# Mutating a minibinder against a Corynebacterium diphosphokinase

The target is 2-amino-4-hydroxy-6-hydroxymethyldihydropteridine diphosphokinase from Corynebacterium.

Target sequence: MKAVLSIGSNMDDRYALLRSAYEEFLPDLVAASSIYATPPWGVEDQDEFLNAVLIVDVDETPMELLKRGQALEQAAERKRIRRWGPRTLDVDIVCIEGVTSDDPVLTLPHPYAHERNFVLVPWLEADPDATLDGRPLSELITGTFPIVGTL

Starting binder sequence: SRKRQEEIADLFVIMVLKAFAELGSKAKISKKDIAERKEFIKELREALDEVIDSPEELNKVMEEFAKKAEEYIKSKGVTIKIDVSKLQ

The predicted pose of the binder on its target:
Amino acid sequence: MKAVLSIGSNMDDRYALLRSAYEEFLPDLVAASSIYATPPWGVEDQDEFLNAVLIVDVDETPMELLKRGQALEQAAERKRIRRWGPRTLDVDIVCIEGVTSDDPVLTLPHPYAHERNFVLVPWLEADPDATLDGRPLSELITGTFPIVGTL
Amino acid sequence: SRKRQEEIADLFVIMVLKAFAELGSKAKISKKDIAERKEFIKELREALDEVIDSPEELNKVMEEFAKKAEEYIKSKGVTIKIDVSKLQ
Repeated sequence: MKAVLSIGSNMDDRYALLRSAYEEFLPDLVAASSIYATPPWGVEDQDEFLNAVLIVDVDETPMELLKRGQALEQAAERKRIRRWGPRTLDVDIVCIEGVTSDDPVLTLPHPYAHERNFVLVPWLEADPDATLDGRPLSELITGTFPIVGTL
Repeated sequence: SRKRQEEIADLFVIMVLKAFAELGSKAKISKKDIAERKEFIKELREALDEVIDSPEELNKVMEEFAKKAEEYIKSKGVTIKIDVSKLQ
């Protein structure tokens, strides 16, 4: 089962948290993007968001893969420095090849991926031929959430 | 600074993991291969931790392990370059 995962982190040890996601999926990785930095939000002097895409081939069900990503998120929460801040690690299933789902627990394709440059840009790097709902990723990428660099 | 050195070390581990992903796309992956690559990453992380306070020694460890990773990948029939200079 081929799946596209989006990972992101914006606080604490965000590089180490992203590294932990790459390590978790090492047995299953068929492609991975570089790490992309997005500009800080608004006028606040915050650390940049870091995002990447992992393409995996797993022998898991969609729900098993979701739980695997949730376990990484929960491990990151235990290391959380800010009590009420955003999550320190996000792991989202963007799509699974040949699978659609209207299940509110696991909607596939991810309902907002089509408008998120921080998903689409790394995904295009990892798979230049990728499509979302039959559209090439290059057609979906906009200036709504600009990406300022790669790592 | 120590924080930046930790970030560079994590980025280097990710660079190696990306190279292993590219290798996995080009060659069949066995359970033995998975164990070898996990052990490689474990040894790399331990080596980086030992020298994390010295930027010079950190760079030496990264260059050493980049070469080891390239040799490992070549032993599987694939050539992939790992360029430490990108982590400046």

All structures and binding changes here are computed predictions, not laboratory measurements.

## Helix 2 and the flanks of the helix 1 face

Round 1 makes I41Y and R45F in helix 2 of the starting binder, the first reference. Under this pair, predicted affinity moves sharply downward. In the reference, binder I41 rests against target E23, and binder R45 forms a salt bridge with that glutamate while lying near the like-charged target R19. The variant cannot be placed reliably on the target. Aromatic rings may suit this charged patch poorly, though the effects of the two mutations cannot be separated.

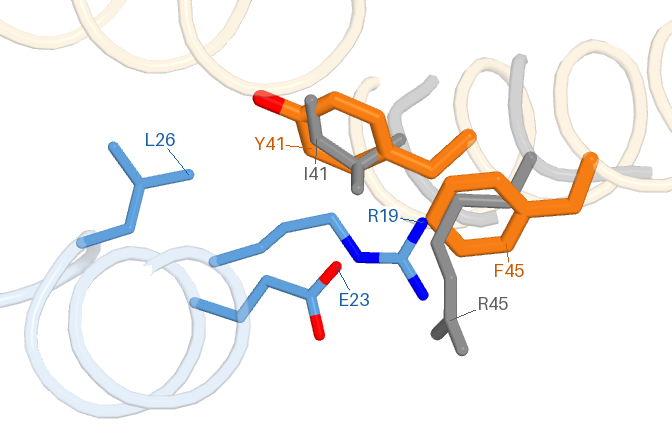
I41Y and R45F beside target R19, E23 and L26, with old side chains gray, new ones orange and target residues blue. Here and below, any dashes link polar atoms that lie close in one sampled model; the text counts only contacts that most of the models share.

Round 2 combines E7K and A21L in helix 1. Versus the reference, this variant is predicted to bind far worse. Binder E7 originally lies against target Y15, and binder A21 against target L29 and A31. With a charge reversed at one position and bulk added at the other, no dependable binding arrangement emerges. Either change could be responsible.

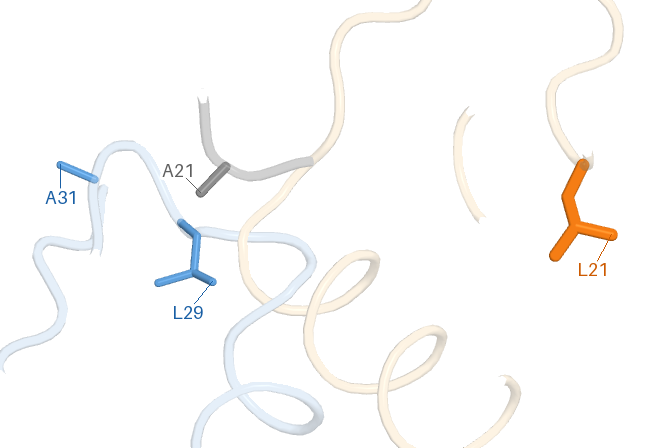
A21L overlaid on the reference pose, with target L29 and A31.

Round 3 tests E7I alone. In silico, it should greatly lower affinity for the target. The glutamate that touches target Y15 becomes a hydrophobic residue branched close to the backbone, and the binder's position becomes uncertain. Isoleucine might seem a natural partner for a tyrosine ring, but its shape or lack of polarity may fit badly here.

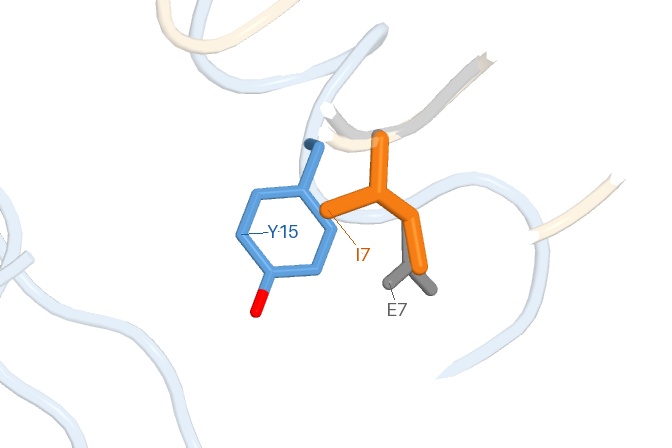
E7I overlaid on the reference pose, with target Y15.

Round 4 pairs V13Q with A21L. Under these mutations, computed affinity falls steeply. Binder V13 contacts target R19 in the reference, while the variant has no trustworthy pose to inspect. Leucine may be too large for the space that alanine occupies beside target L29 and A31. That would also fit round 2, but the longer, polar glutamine remains a possible cause.

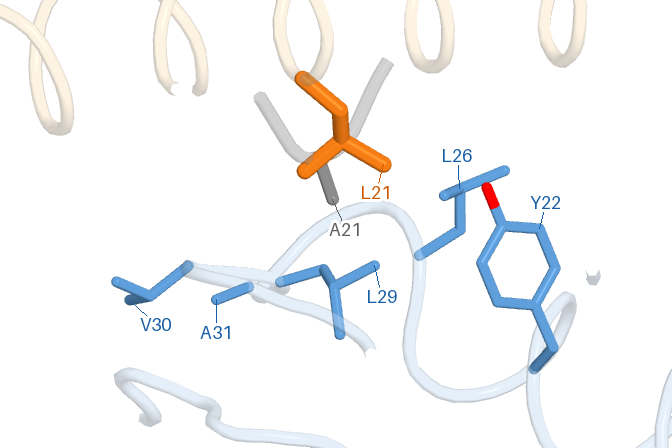
A21L among target Y22, L26, L29, V30 and A31.

## Around target Y15, R19 and E23

Round 5 introduces I14D in the middle of helix 1. Versus the reference, it is expected to bind much more weakly. Binder I14 sits among target L18, R19, Y22 and I35, a largely nonpolar surface that can include the hydrocarbon stem of the arginine. The aspartate variant finds no convincing placement. Burying a carboxylate there probably costs its hydration while also sacrificing hydrophobic contact, even with an arginine nearby.

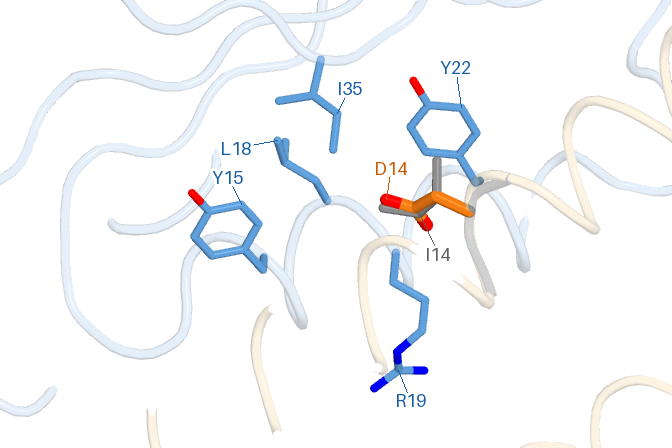
I14D overlaid on the reference pose, with target L18, R19, Y22 and I35.

Round 6 makes R45L in helix 2. In silico, this should reduce affinity severely. Leucine removes the positive charge near target R19, but it also cannot form the salt bridge to target E23, and the modelled complex is unreliable. With round 1, this suggests that binder position 45 prefers a long polar side chain to a hydrophobic one. It does not establish that the salt bridge itself is essential.

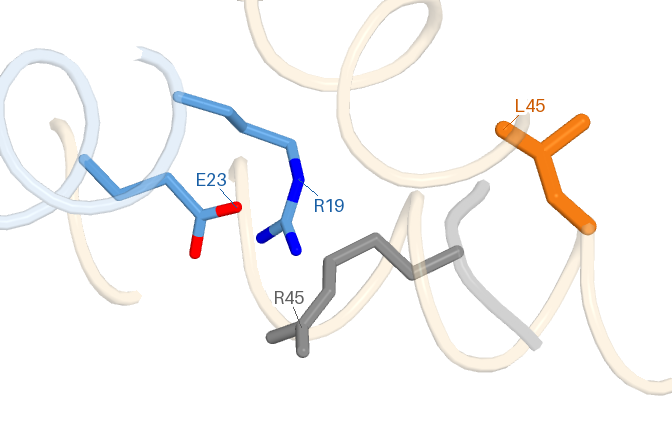
R45L overlaid on the reference pose, with target R19 and E23.

Round 7 tries E7G. Under it, predicted affinity hardly moves, and the reference stays as it is. Glycine only grazes target Y15, while binder K38 gains a contact with target P27 elsewhere. The glutamate side chain therefore looks dispensable, so the loss in round 3 more likely comes from what isoleucine adds than from what it replaces.

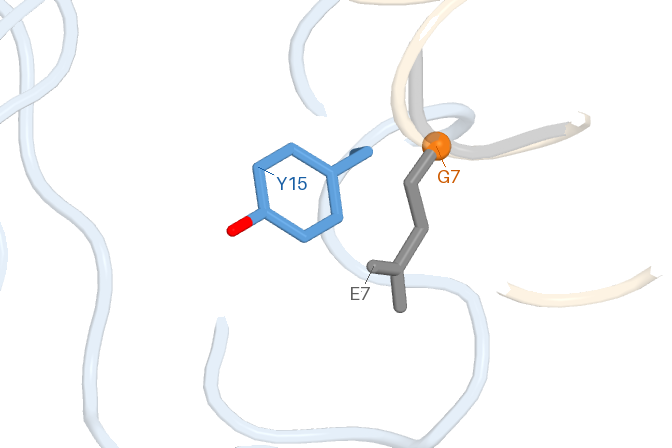
E7G next to target Y15.

Round 8 places V13D in helix 1. Versus the reference, it binds far worse in the prediction. The aspartate still contacts target R19, as valine does, but forms no salt bridge, and the binder shifts. Binder D10 loses its hydrogen bond to the backbone of target A16, binder F20 leaves target L26, and binder I41 leaves target E23. An opposite charge beside an arginine looks attractive on paper, yet here it appears to disturb the alignment of both helices on the target.

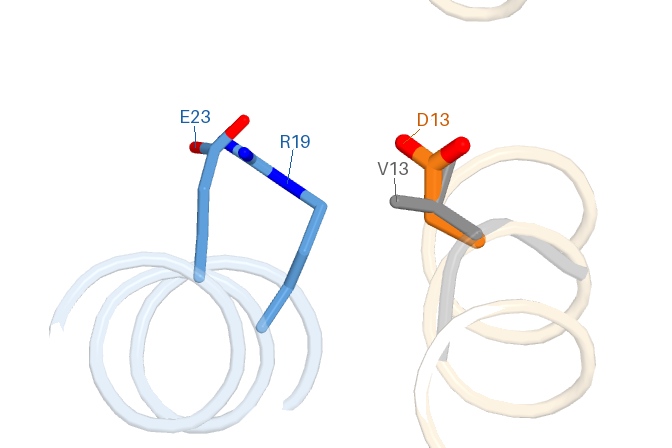
V13D with target R19 and E23.

Round 9 makes I14V. In silico, this should raise affinity for the target, and the variant becomes the reference. Valine keeps the contacts with target R19, Y22 and I35 but no longer reaches target L18. The contacts alone do not explain the gain. One possibility is that a side chain shorter by one carbon, still hydrophobic and branched, lets helix 1 settle more comfortably.

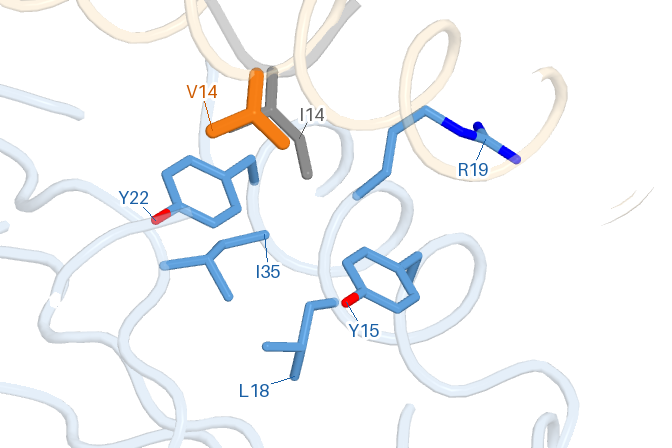
I14V among target Y15, L18, R19, Y22 and I35.

Round 10 adds D10H to the reference, which now carries V14. Under this mutation, modelled affinity drops a long way. Binder D10 lies against target Y15, A16 and R19, hydrogen bonds to the A16 backbone and forms a salt bridge with R19. Histidine is bulkier and lacks the negative charge, so it probably cannot reproduce this arrangement. The variant has no well-defined placement.

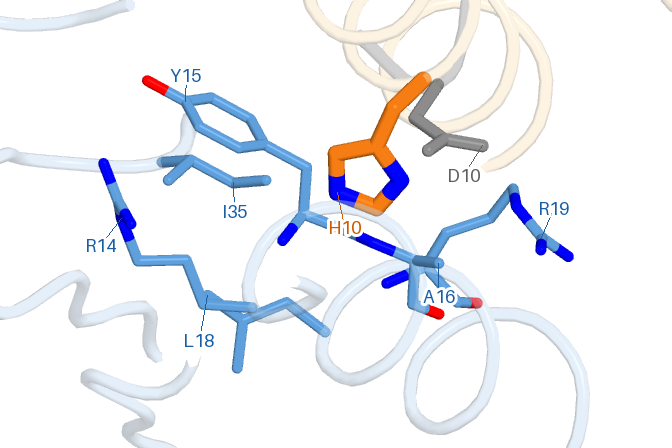
D10H overlaid on the reference pose, with target Y15, A16, R19 and their neighbors.

Round 11 tests V13W. Versus the reference, the tryptophan variant is predicted to bind much worse. The compact valine against target R19 gives way to the largest side chain, and no credible complex results. Tryptophan can stack on arginine in other settings, but this site may lack room for the ring.

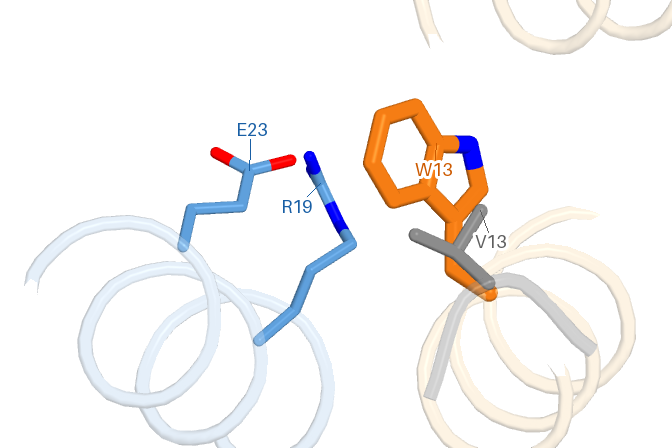
V13W with target R19 and E23.

Round 12 makes D10E. In silico, it should weaken binding greatly. The binder adopts a different pose, in which its E10 has no consistent target contact, so the interactions of aspartate with target Y15, A16 and R19 are gone. Charge alone is evidently insufficient. The shorter aspartate probably holds its carboxylate at a distance that suits both the target backbone and the arginine.

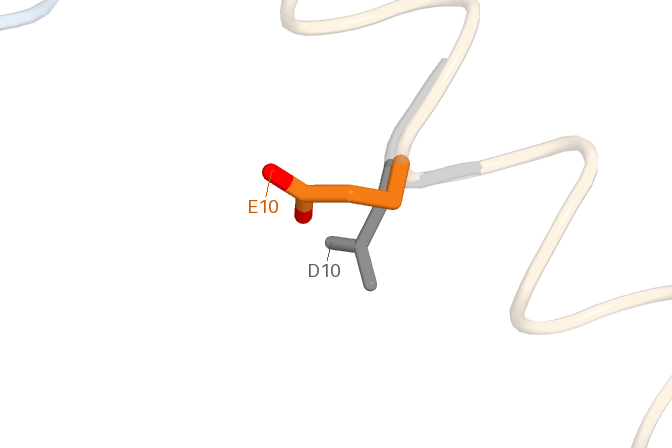
D10E, with the reference binder overlaid on the variant's pose.

## Target A32 to S34 and the neighboring surface

Round 13 combines V13T and K18R in helix 1. Under the pair, predicted affinity moves upward, and both mutations join V14 in the reference. Binder K18 already contacts target A32, S33 and S34, with a hydrogen bond to S34 and a salt bridge to target E125. Arginine keeps these and adds hydrogen bonds to the backbone of target A32 and S33, a task well suited to its broad guanidinium group. Binder T13, similar in shape to valine, stays against target R19. Meanwhile binder R45 gives up its salt bridge with target E23 and comes to rest on target R19, so that bridge appears expendable. The new backbone bonds are a plausible source of the gain, but neither mutation is tested alone.

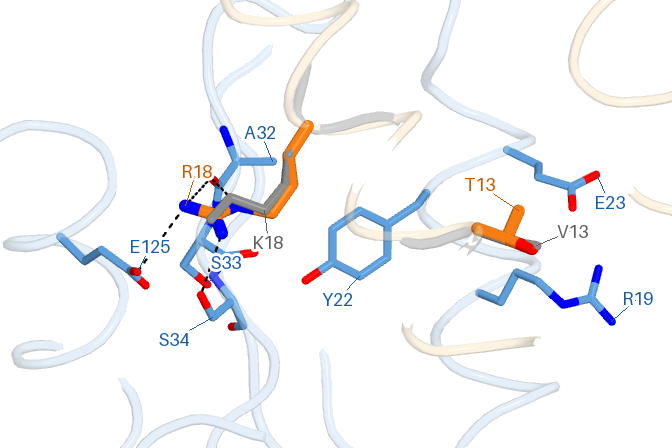
V13T and K18R with target R19, A32, S33, S34 and E125.

Round 14 tries R18T. Versus the reference, it is expected to bind worse. Threonine touches only target A32, losing the hydrogen bonds along that segment and the salt bridge to target E125. Elsewhere, binder R37 picks up target L26 as binder F20 loses it, and binder K38 parts from target P27. Position 18 seems to benefit from the reach and positive charge that lysine and arginine share.

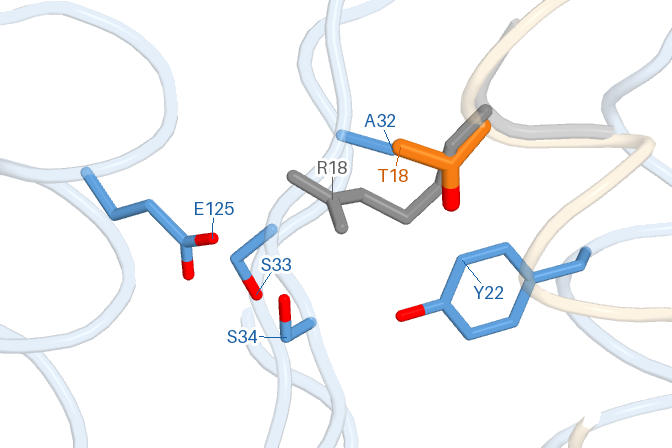
R18T with target Y22, A32, S33, S34 and E125.

Round 15 pairs V14H in helix 1 with R37Q in helix 2. In silico, the combination should lower affinity drastically. In the reference, binder V14 nestles against target R19, Y22 and I35, whereas binder R37 only brushes target L26. The variant's position on the target is unresolved. A larger, polar ring at the hydrophobic center is the likelier cause, in line with I14D, although R37Q cannot be excluded.

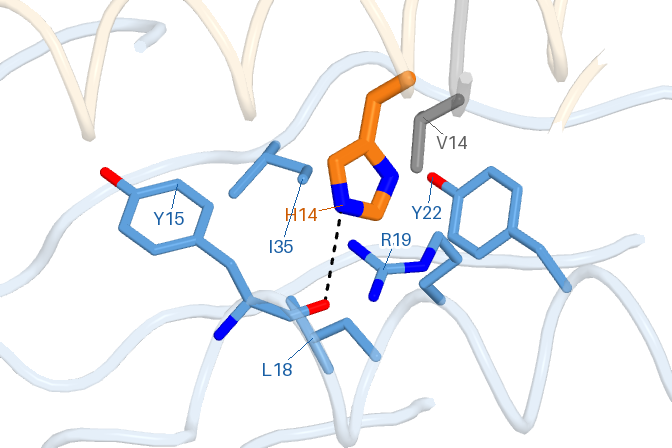
V14H among target Y15, L18, R19, Y22 and I35.

## Target L26 to A31

Round 16 makes A21L and I34G. Under these mutations, computed affinity declines sharply. Binder A21 meets target L29 and A31 in the reference, and binder I34 leans on target P27; the variant yields no reliable pose. Glycine removes a hydrophobic side chain and may loosen helix 2, while leucine may crowd the target. Every variant containing A21L fares far worse, but each also carries another mutation.

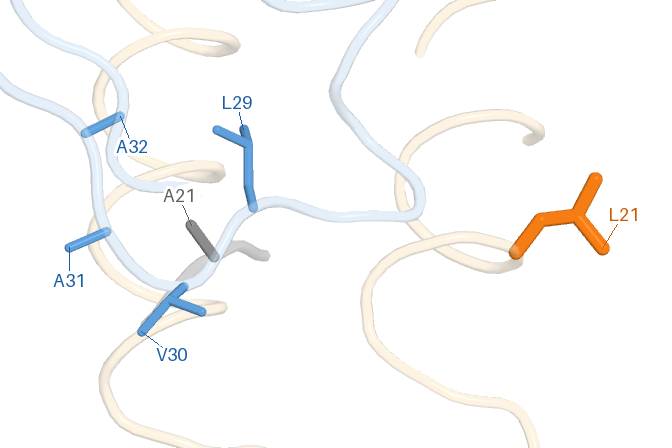
A21L overlaid on the reference pose, with target L29, V30, A31 and A32.

Round 17 introduces G24Q in helix 1. Versus the reference, it is predicted to bind better, and it is kept. Glycine has no lasting contact with the target, whereas glutamine hydrogen bonds to the backbone of target L26 and L29. Binder S25 also gains a contact with target V30, while binder V14 loses touch with target I35. The amide probably helps by reaching available backbone groups where the target's helix turns into a loop. Replacing glycine may also steady the binder's helix.

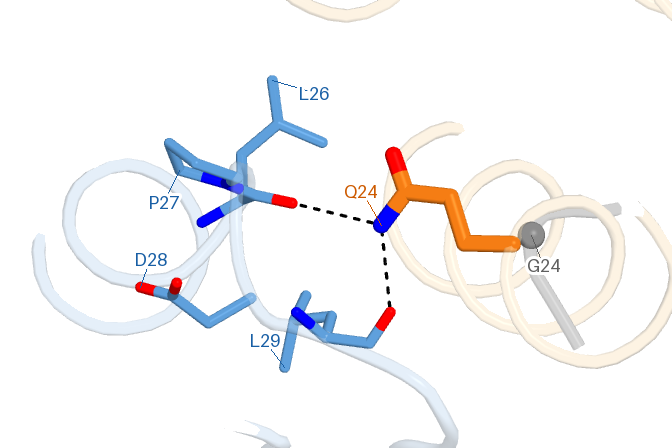
G24Q with target L26, P27, D28 and L29.

## The interface as a whole

The best design overall is that of round 17, carrying V13T, I14V, K18R and G24Q. It is predicted to bind far better than the starting binder, and its interface is modelled with confidence.

Final binder sequence: SRKRQEEIADLFTVMVLRAFAELQSKAKISKKDIAERKEFIKELREALDEVIDSPEELNKVMEEFAKKAEEYIKSKGVTIKIDVSKLQ

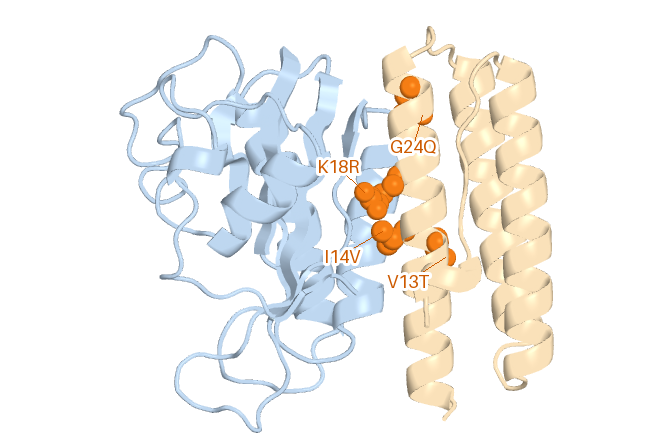
The final complex, with the target pale blue, the binder pale orange and side chains that differ from the start as orange spheres.

The predictions favor an interface carried mainly by helix 1, with compact side chains at its center and polar ones reaching the target backbone on either side. On the binder, they favor aspartate at 10 for target A16 and R19, a small branched residue such as threonine or valine at 13, and valine at 14 against target R19 and Y22. Further along, they favor arginine at 18 for target A32 to S34 and E125, and glutamine at 24 for the backbone of target L26 and L29.

Binder L11, L17 and F20 supply hydrophobic contacts, though alternatives are untested, and alanine is the cautious choice at 21. Helix 2 adds support through I34 and K38 on target P27, I41 on target E23, and R45 on target R19.

The changes to avoid, according to these predictions, are glutamate or histidine at binder position 10, aspartate at 13 or 14, a bulky ring at 13, isoleucine at 7, and a hydrophobic replacement for R45. Histidine at 14 and leucine at 21 are also suspect, although that evidence comes only from paired mutations.